# Fitting a minibinder to a basic patch on a MOSC domain protein

The surface this binder covers is built mostly from loops, with short stretches of helix and strand between them. It is rich in arginine and lysine, mixed with a few acidic, small polar and nonpolar side chains. It belongs to a MOSC domain-containing protein from Pseudomonadota, and its partner here is a helical minibinder of 91 residues.

Target sequence: MSGRLGGIARHDRPRGAVETLDHVSVSRELGVRGDLRGAIRPGKSGRRQVSLIEAESWQAALAALQLSADQWLPWHVRRANLLVEGIRLPREAGKVIAIGSTLRIETTCECDPCSRMDEILPGLKLALMLDWRGGVLGRVLTDGEIAIGDEVRIEE

Starting binder: MDFYEFLEKYNLTPEEFVEKMIEYAKDKFSSFDVKKFRKEMDDMDYEDKFEALISFINKYASEEEIGKMGKDVLGADPKEFLDWKLDMNDI

A model of the two together, with the target as the first chain:
Amino acid sequence: MSGRLGGIARHDRPRGAVETLDHVSVSRELGVRGDLRGAIRPGKSGRRQVSLIEAESWQAALAALQLSADQWLPWHVRRANLLVEGIRLPREAGKVIAIGSTLRIETTCECDPCSRMDEILPGLKLALMLDWRGGVLGRVLTDGEIAIGDEVRIEE
Amino acid sequence: MDFYEFLEKYNLTPEEFVEKMIEYAKDKFSSFDVKKFRKEMDDMDYEDKFEALISFINKYASEEEIGKMGKDVLGADPKEFLDWKLDMNDI
């Protein structure tokens, strides 16, 4: 089964404003172009280079907090790079996520929520802890140009 | 302030810092499996080991507890340590 890329976001400094994009270059050297975590310093693993979150996980976290429609928050409040829809991302390291024709990202670990989430909405940190709802981290294996709507799949 | 700049401020090597944090976590968090942690992280550099340890602590500790850890382990101002840790993660 495949999903699709539903969103792209970046920020260029700690606590900086999140910018959403319709398309972006993603590379081994720079990650999501313009993102503060994208560039990997020499000798570093890059285990937090790119962050991905499932739309379904974000929706489930907000639903667990029993929000009404006027209380919903957009996904990029999570401050992740890539929103995927209609696909379950691997909950383990070493799997390959394919986006569009060429981008390949190797999974590294869970993207743990931190207490800043509770500053946004009380209880959000806890709601994001279940089943890796907070997201999946990875590093770029193969460069690509990606756009909203691109196919997302897990390679074997 | 990056990981290495922070440690210089407190006159610690990366190894000293991570080991102090492991000992604190062992004492304060009953769910922390030191033996498993060390085995899984053996081939990581100390910045990656710190991030892995903080990921564990983020799951089970409040902001107040994290700030207190900075004070107890380093003598750091609790708010300063917490802000630095959150700036390092910022996800």
């Amino acid at each position: 089964m495949s999903g699709r890329l539903g969103g792209i976001a970046r920020h260029d400094r700690p606590r900086g404003a999140v910018e959403t994009l319709d398309h972006v270059s993603v590379s081994r050297e720079l990650g999501v172009r313009g993102d503060l975590r994208g560039a990997i310093r020499p000798g570093k693993s890059g285990r937090r280079q790119v962050s991905l979150i499932e739309a379904e996980s974000w929706q489930a976290a907000l639903a667990a907090l029993q929000l009404s429609a006027d209380q919903w928050l957009p996904w990029h409040v999570r401050r992740a790079n890539l929103l995927v829809e209609g696909i379950r991302l691997p909950r383990e390291a070493g799997k390959v996520i394919a986006i569009g024709s060429t981008l390949r990202i190797e999974t590294t670990c869970e993207c743990d929520p931190c207490s800043r989430m509770d500053e946004i909405l009380p209880g959000l940190k806890l709601a994001l802890m279940l089943d890796w709802r907070g997201g999946v981290l990875g590093r770029v294996l193969t460069d690509g140009e990606i756009a909203i709507g691109d196919e997302v799949r897990i390679e074997e | 302030m990056d990981f290495y700049e922070f440690l210089e401020k407190y006159n610690l090597t990366p190894e000293e810092f991570v080991e102090k944090m492991i000992e604190y976590a062992k004492d304060k968090f009953s769910s922390f499996d030191v033996k498993k942690f060390r085995k899984e992280m053996d081939d990581m550099d100390y910045e990656d080991k710190f991030e892995a340890l903080i990921s564990f602590i983020n799951k089970y500790a409040s902001e107040e507890e994290i700030g207190k850890m900075g004070k107890d382990v380093l003598g750091a101002d609790p708010k300063e340590f917490l802000d630095w840790k959150l700036d390092m993660n910022d996800i």

Every structure and every verdict on binding comes from computation, with nothing measured. Each mutant is built on the working design, meaning the best binder so far, and is judged against it.

## Leu86Pro

Under Leu86Pro, the interface is predicted to become weaker. Leu86 sits in the binder's last helix and rests against target Cys114 and Arg116. The mutant cannot be placed on the target with confidence, so its contacts are unknown. Proline lacks a backbone amide hydrogen and plausibly distorts this helix. Leucine stays.

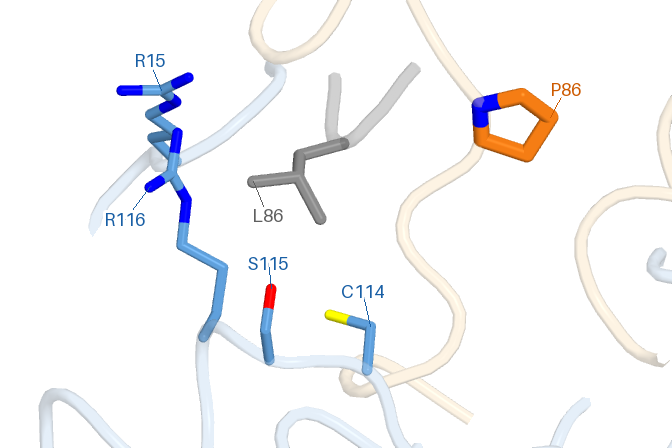
Leu86Pro laid onto the earlier design's pose, with the old side chain in gray, the new one in orange, and target Arg15, Cys114, Ser115 and Arg116 in blue. Each close-up shows one of several predicted models, with close polar atoms joined by dashes; a bond that most other predictions lack is treated as absent in the text.

## Glu63Tyr/Met88Asp

The computed change in binding for Glu63Tyr/Met88Asp is a decrease. Glu63, in the binder's fifth helix, touches and hydrogen-bonds to target Ser115, though it lies near the like charge of target Glu119. Met88, in the last helix, bonds to target Arg37 through its backbone. No reliable pose emerges for the mutant, and neither replacement can be blamed separately. Both are dropped.

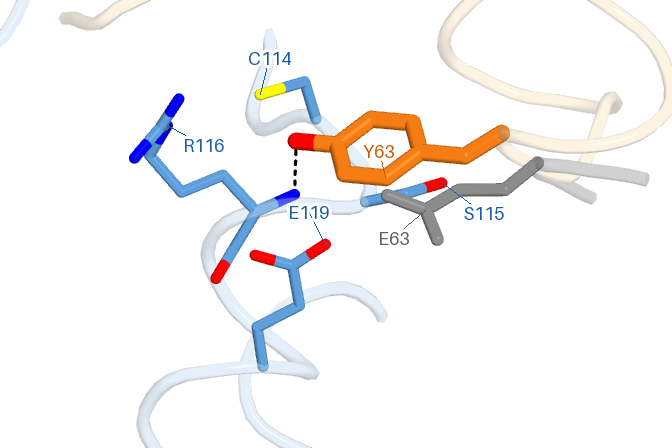
Glu63Tyr beside target Cys114, Ser115, Arg116 and Glu119.

## Asp90Arg

Asp90Arg, compared with the working design, is predicted to reduce affinity. In the binder's tail, Asp90 forms a salt bridge with target Arg79 and hydrogen-bonds to the target's His11 and Arg15 backbone. The mutant's placement is uncertain, but a long, positive side chain is probably unwelcome among these arginines. The working design is unchanged.

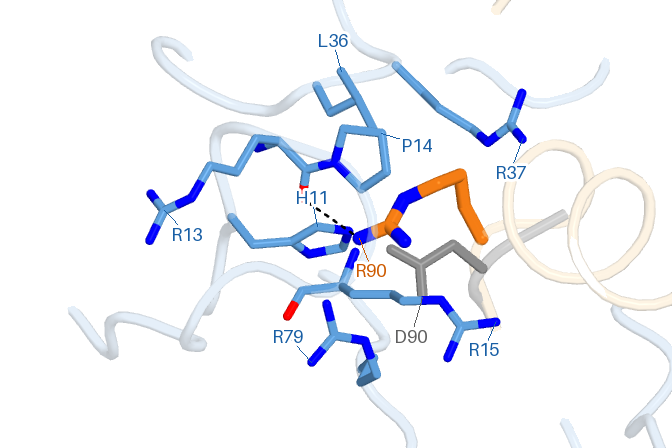
Asp90Arg among target residues including His11, Pro14, Arg15, Arg37 and Arg79.

## Asn58Met

With Asn58Met in place, binding is expected to be greatly improved. Asn58, in the binder's fourth helix, makes a backbone hydrogen bond to target Lys125, whereas methionine just grazes target Pro113 and Cys114. Elsewhere, binder Glu63 gains a salt bridge with target Lys125, while binder Asp45 and Glu47 lose theirs with target Lys44.

A flexible, nonpolar side chain may suit this less charged spot, although such light contact hardly explains so large a gain. Met58 joins the working design.

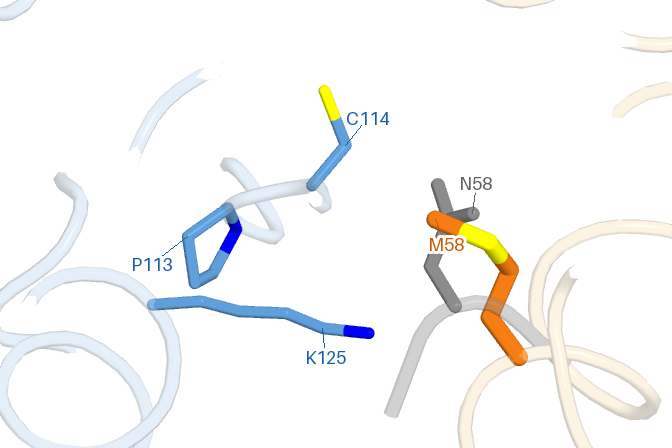
Asn58Met next to target Pro113 and Cys114.

## Leu86Asp

Under Leu86Asp, the modelled interface becomes much weaker. The leucine's packing against target Cys114 and Arg116 gives way to a hydrogen bond with target Ser115 and a backbone bond to Arg116. Binder Asp83 also loses its salt bridge with that arginine. In this setting, the new polar contacts apparently fail to repay the lost packing, and the replacement is set aside.

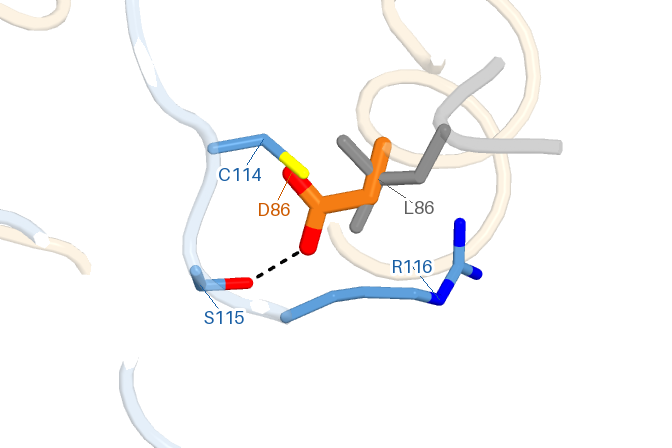
Leu86Asp with target Cys114, Ser115 and Arg116.

## Asn89Gln

For Asn89Gln, the predicted change in binding is a large decrease. Asn89, at the end of the binder's last helix, hydrogen-bonds to target Arg37 and Arg48 and leans on the latter. Glutamine holds those arginines through its backbone and reaches the target's Cys114 and Asp112 backbone.

Nearby, binder Asp87 loses touch with target Pro14, and binder Ile91 with target Ala80. The extra methylene may nudge the end of the binder out of place in this design. Asparagine stays.

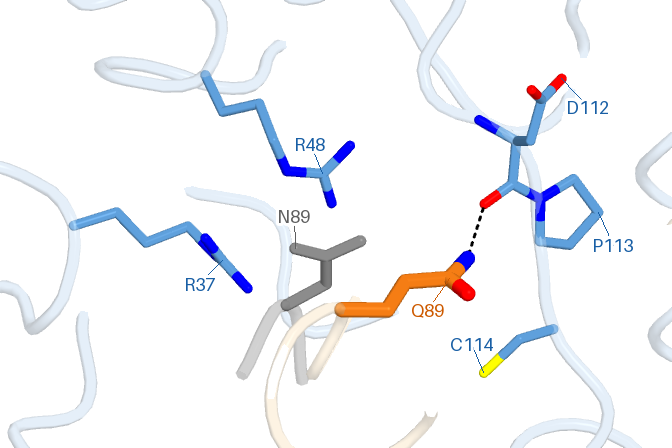
Asn89Gln with target Arg37, Arg48, Asp112, Pro113 and Cys114.

## Glu51His

Glu51His is predicted to lower affinity relative to the working design. At this position in the binder's fourth helix, glutamate and histidine both lie against target Arg48. Farther away, salt bridges disappear between binder Glu63 and target Lys125, and between binder Asp83 and target Arg116. Removing a negative charge beside an arginine could cost something here, but the local contacts give no clear cause. The mutant is not kept.

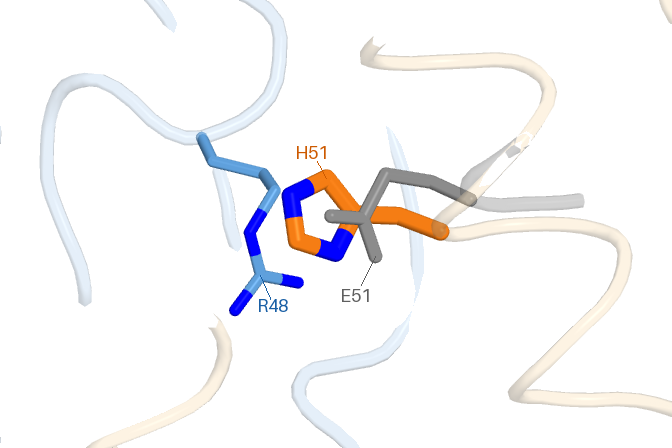
Glu51His beside target Arg48.

## Glu51His/Asn89Gln

If Glu51His and Asn89Gln are made together, binding is expected to improve. Binder His51 still rests on target Arg48. Binder Gln89 makes a backbone hydrogen bond to the same arginine, giving up the asparagine's packing there and its bond to target Arg37. Binder Asp45 gains contacts with target Lys44 and Ser45.

Each replacement alone is unfavorable, so the benefit belongs to the combination. Both positions touch target Arg48, which suggests that each affects how the other fits. The pair is carried forward.

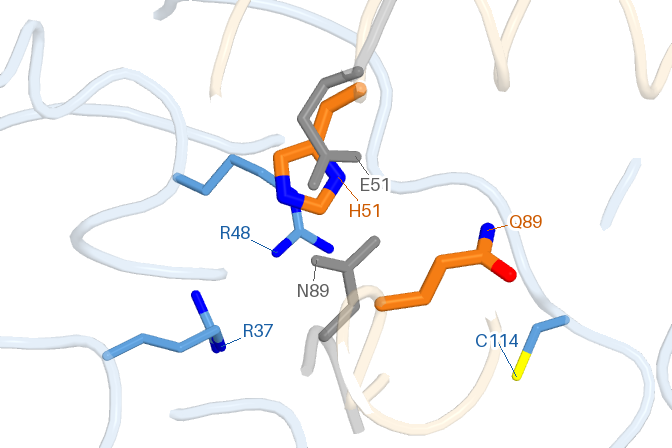
Glu51His/Asn89Gln with target Arg37, Arg48 and Cys114.

## Asp45Leu/Leu86Trp

Under Asp45Leu/Leu86Trp, the interface is predicted to weaken sharply. Asp45, in a binder loop, hydrogen-bonds to target Ser45 and touches Lys44 next to it. Leucine lies against both but makes no hydrogen bonds. At binder position 86, tryptophan covers target Cys114 and Arg116, as leucine does. Lost polar contacts, added bulk or both could be responsible, and neither replacement is kept.

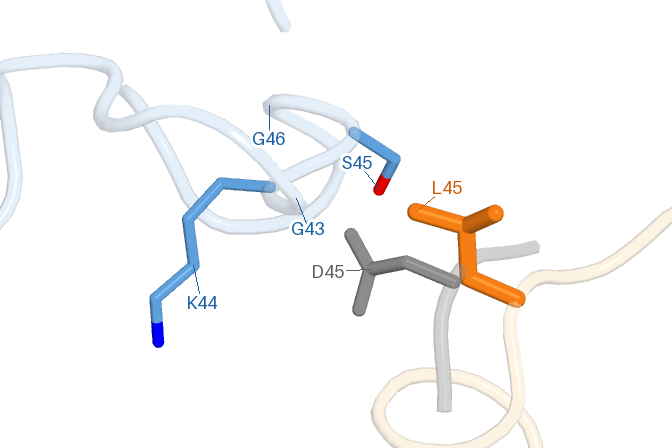
Asp45Leu alongside target Gly43, Lys44, Ser45 and Gly46.

## His51Glu/Ile91Tyr

The computed effect of His51Glu/Ile91Tyr is a large drop in binding. The restored glutamate forms a salt bridge with target Arg48. Ile91, the binder's last residue, nestles against target Arg37, Arg79 and Cys111, with a backbone bond to target Arg78. Tyrosine loses the Arg78 and Arg79 contacts and bonds to target Arg48 and Cys114 instead.

The ring may fit this niche poorly, but the mutant also splits the binder's His51/Gln89 pair, so the cause is unresolved. His51 and Ile91 remain.

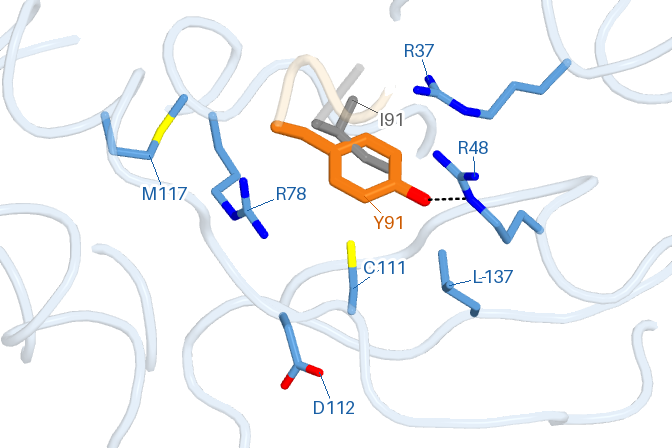
Ile91Tyr among target residues including Arg37, Arg48, Arg78 and Cys111.

## Leu86Asp alongside His51 and Gln89

Leu86Asp, compared with the current working design, is predicted to enhance affinity. This time aspartate keeps the leucine's contact with target Cys114 and Arg116, while also touching target Ser115 and hydrogen-bonding to its side chain and backbone. Binder Met58 settles against target Asp112 and Met129.

Only binder His51 and Gln89 distinguish this mutant from the earlier Leu86Asp. They seem to allow a pose in which aspartate adds hydrogen bonds without sacrificing packing. Asp86 is adopted.

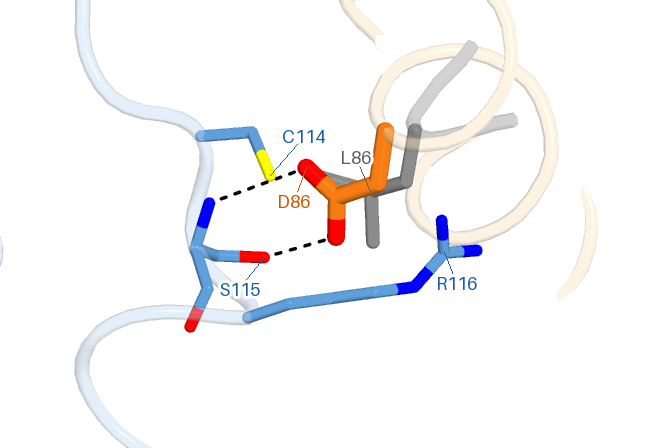
Leu86Asp beside target Cys114, Ser115 and Arg116.

## Asp90Glu

With Asp90Glu, binding is expected to be improved. In the working design, Asp90 contacts target His11 and forms a salt bridge with target Arg37. Glutamate lies against target Arg15 and Arg116 and pairs its charge with the latter, while its backbone bonds to target Arg37 and Arg48.

Unlike arginine at this position, glutamate preserves the negative charge, and its extra length probably brings a different partner within reach. Glu90 enters the working design.

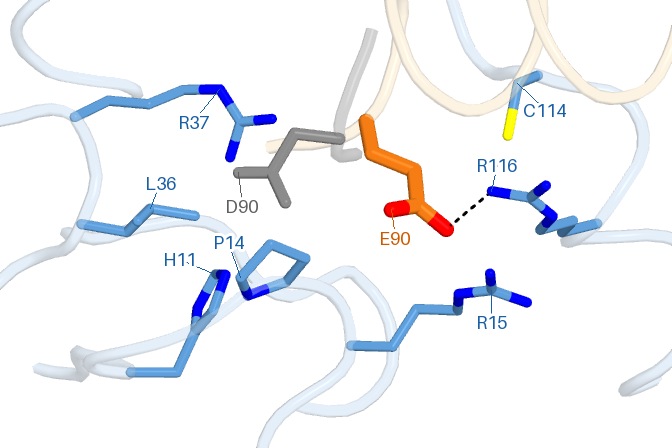
Asp90Glu among target residues including His11, Arg15, Arg37 and Arg116.

## Asp86Leu

Under Asp86Leu, the computed interface becomes far weaker. Leucine still touches target Cys114 and Arg116, but the hydrogen bonds to target Ser115 vanish, and binder Met58 leaves target Asp112 and Met129. This reversal supports the idea that bonding to the serine helps seat the present design. Asp86 stays.

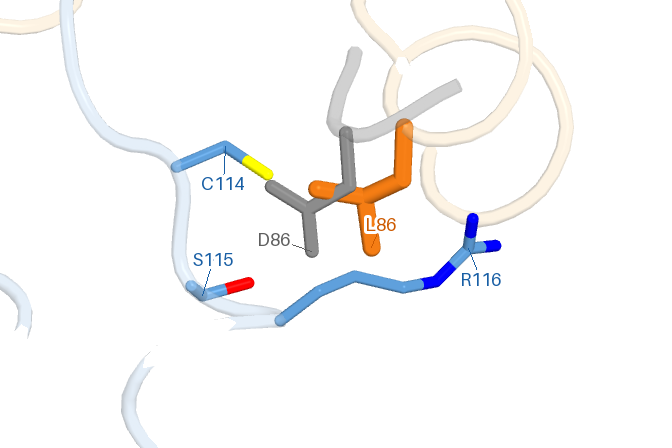
Asp86Leu with target Cys114, Ser115 and Arg116.

## Asp83Trp

For Asp83Trp, the predicted change in binding is a steep decrease. Asp83, in the binder's last helix, makes a backbone hydrogen bond to target Arg116, whereas tryptophan finds no lasting contact. Binder His51 also loses its hold on target Arg48, and binder Asp86 on target Cys114. Such scattered losses suggest that the bulky, uncharged ring shifts the whole pose. Aspartate is retained.

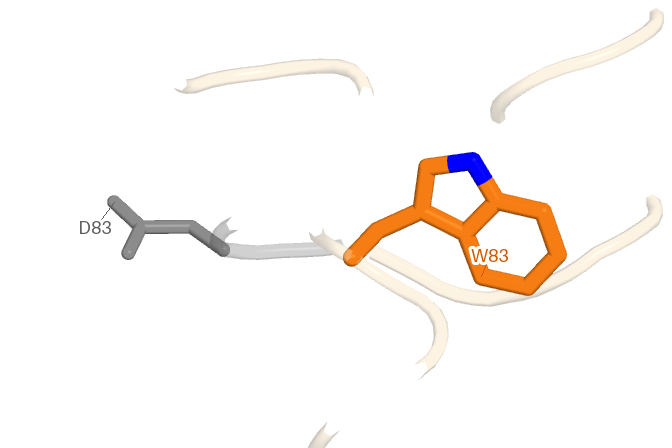
Asp83Trp, with the old binder laid onto the new pose and no target residue close enough to draw.

## Tyr4Met/Ile91Met

Tyr4Met/Ile91Met is predicted to reduce affinity relative to the working design. Tyr4, in the binder's first helix, hydrogen-bonds to target Lys44, and methionine there has no steady partner. Binder Ile91 fits against target Ser51, Arg78, Arg79, Ala80 and Cys111. Met91 packs only against target Arg37 and Cys111, with backbone bonds to target Arg78 and Cys114. Either the missing tyrosine bond or the altered tail packing could matter, and both replacements are discarded.

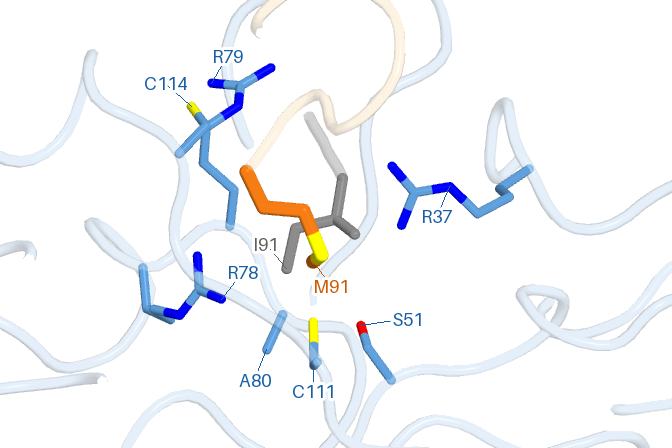
Ile91Met, with the old binder laid onto the new pose, among target residues including Arg37, Ser51, Arg78, Ala80 and Cys111.

## His51Asp

If His51Asp is made, binding is expected to stay about the same. Histidine's packing against target Arg48 is exchanged for salt bridges with target Arg47 and Arg48, while binder Met88 loses its backbone bond to the latter. The gains and losses may roughly cancel, and the working design keeps His51.

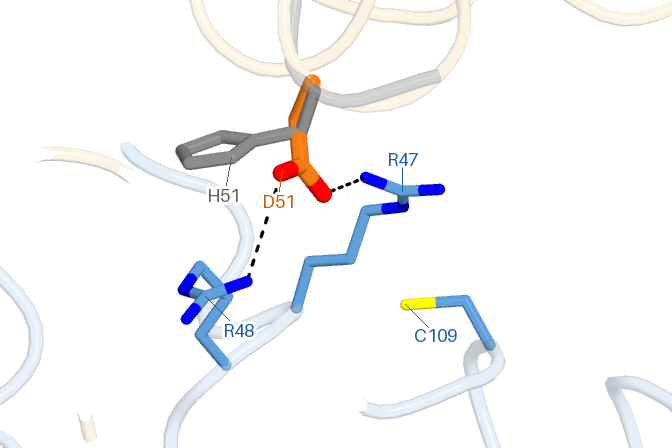
His51Asp with target Arg47, Arg48 and Cys109.

## Glu51His/Asn58Met/Leu86Asp/Asn89Gln/Asp90Glu

The best design overall carries these five replacements. It is predicted to bind far better than the starting binder, and its interface is modelled with confidence.

Final binder: MDFYEFLEKYNLTPEEFVEKMIEYAKDKFSSFDVKKFRKEMDDMDYEDKFHALISFIMKYASEEEIGKMGKDVLGADPKEFLDWKDDMQEI

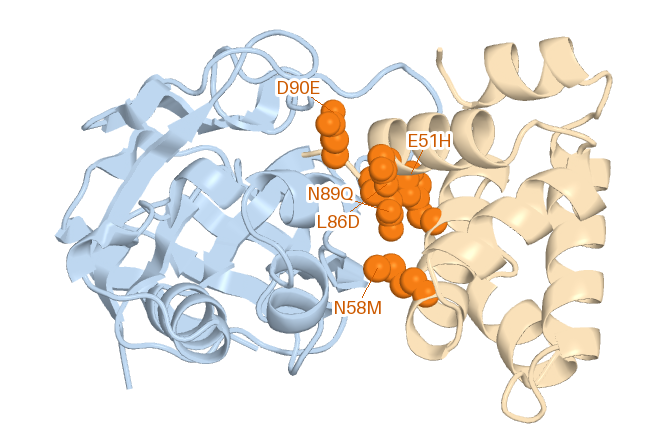
The whole final complex, with the target in pale blue, the binder in pale orange and the side chains that differ from the start as orange spheres.

## What this target wants from a binder

The predictions favor a binder whose last helix and tail bring acidic side chains to the target's Ser115 and Arg116. Binder Asp86 hydrogen-bonds to the serine, Asp87 and Glu90 form salt bridges with the arginine, and Asp83 holds it through the backbone. At the tip, branched, nonpolar Ile91 fills the niche around target Ala80 and Cys111, although its alternatives appear only in double mutants.

In the binder's fourth helix, the predictions favor nonpolar methionine at position 58, against target Asp112 and Met129. Position 51 faces target Arg48 and accepts histidine or aspartate in the final setting. Polar contacts complete the interface: binder Tyr4, Asp45 and Glu47 meet target Lys44, binder Lys59 meets target Glu110, and binder Glu63 meets target Lys125.

The predictions disfavor proline at binder position 86, arginine at 90 and tryptophan at 83. They also argue against separating residues that work together: Gln89 helps when it arrives with His51, and Asp86 outperforms leucine only once that pair is in place.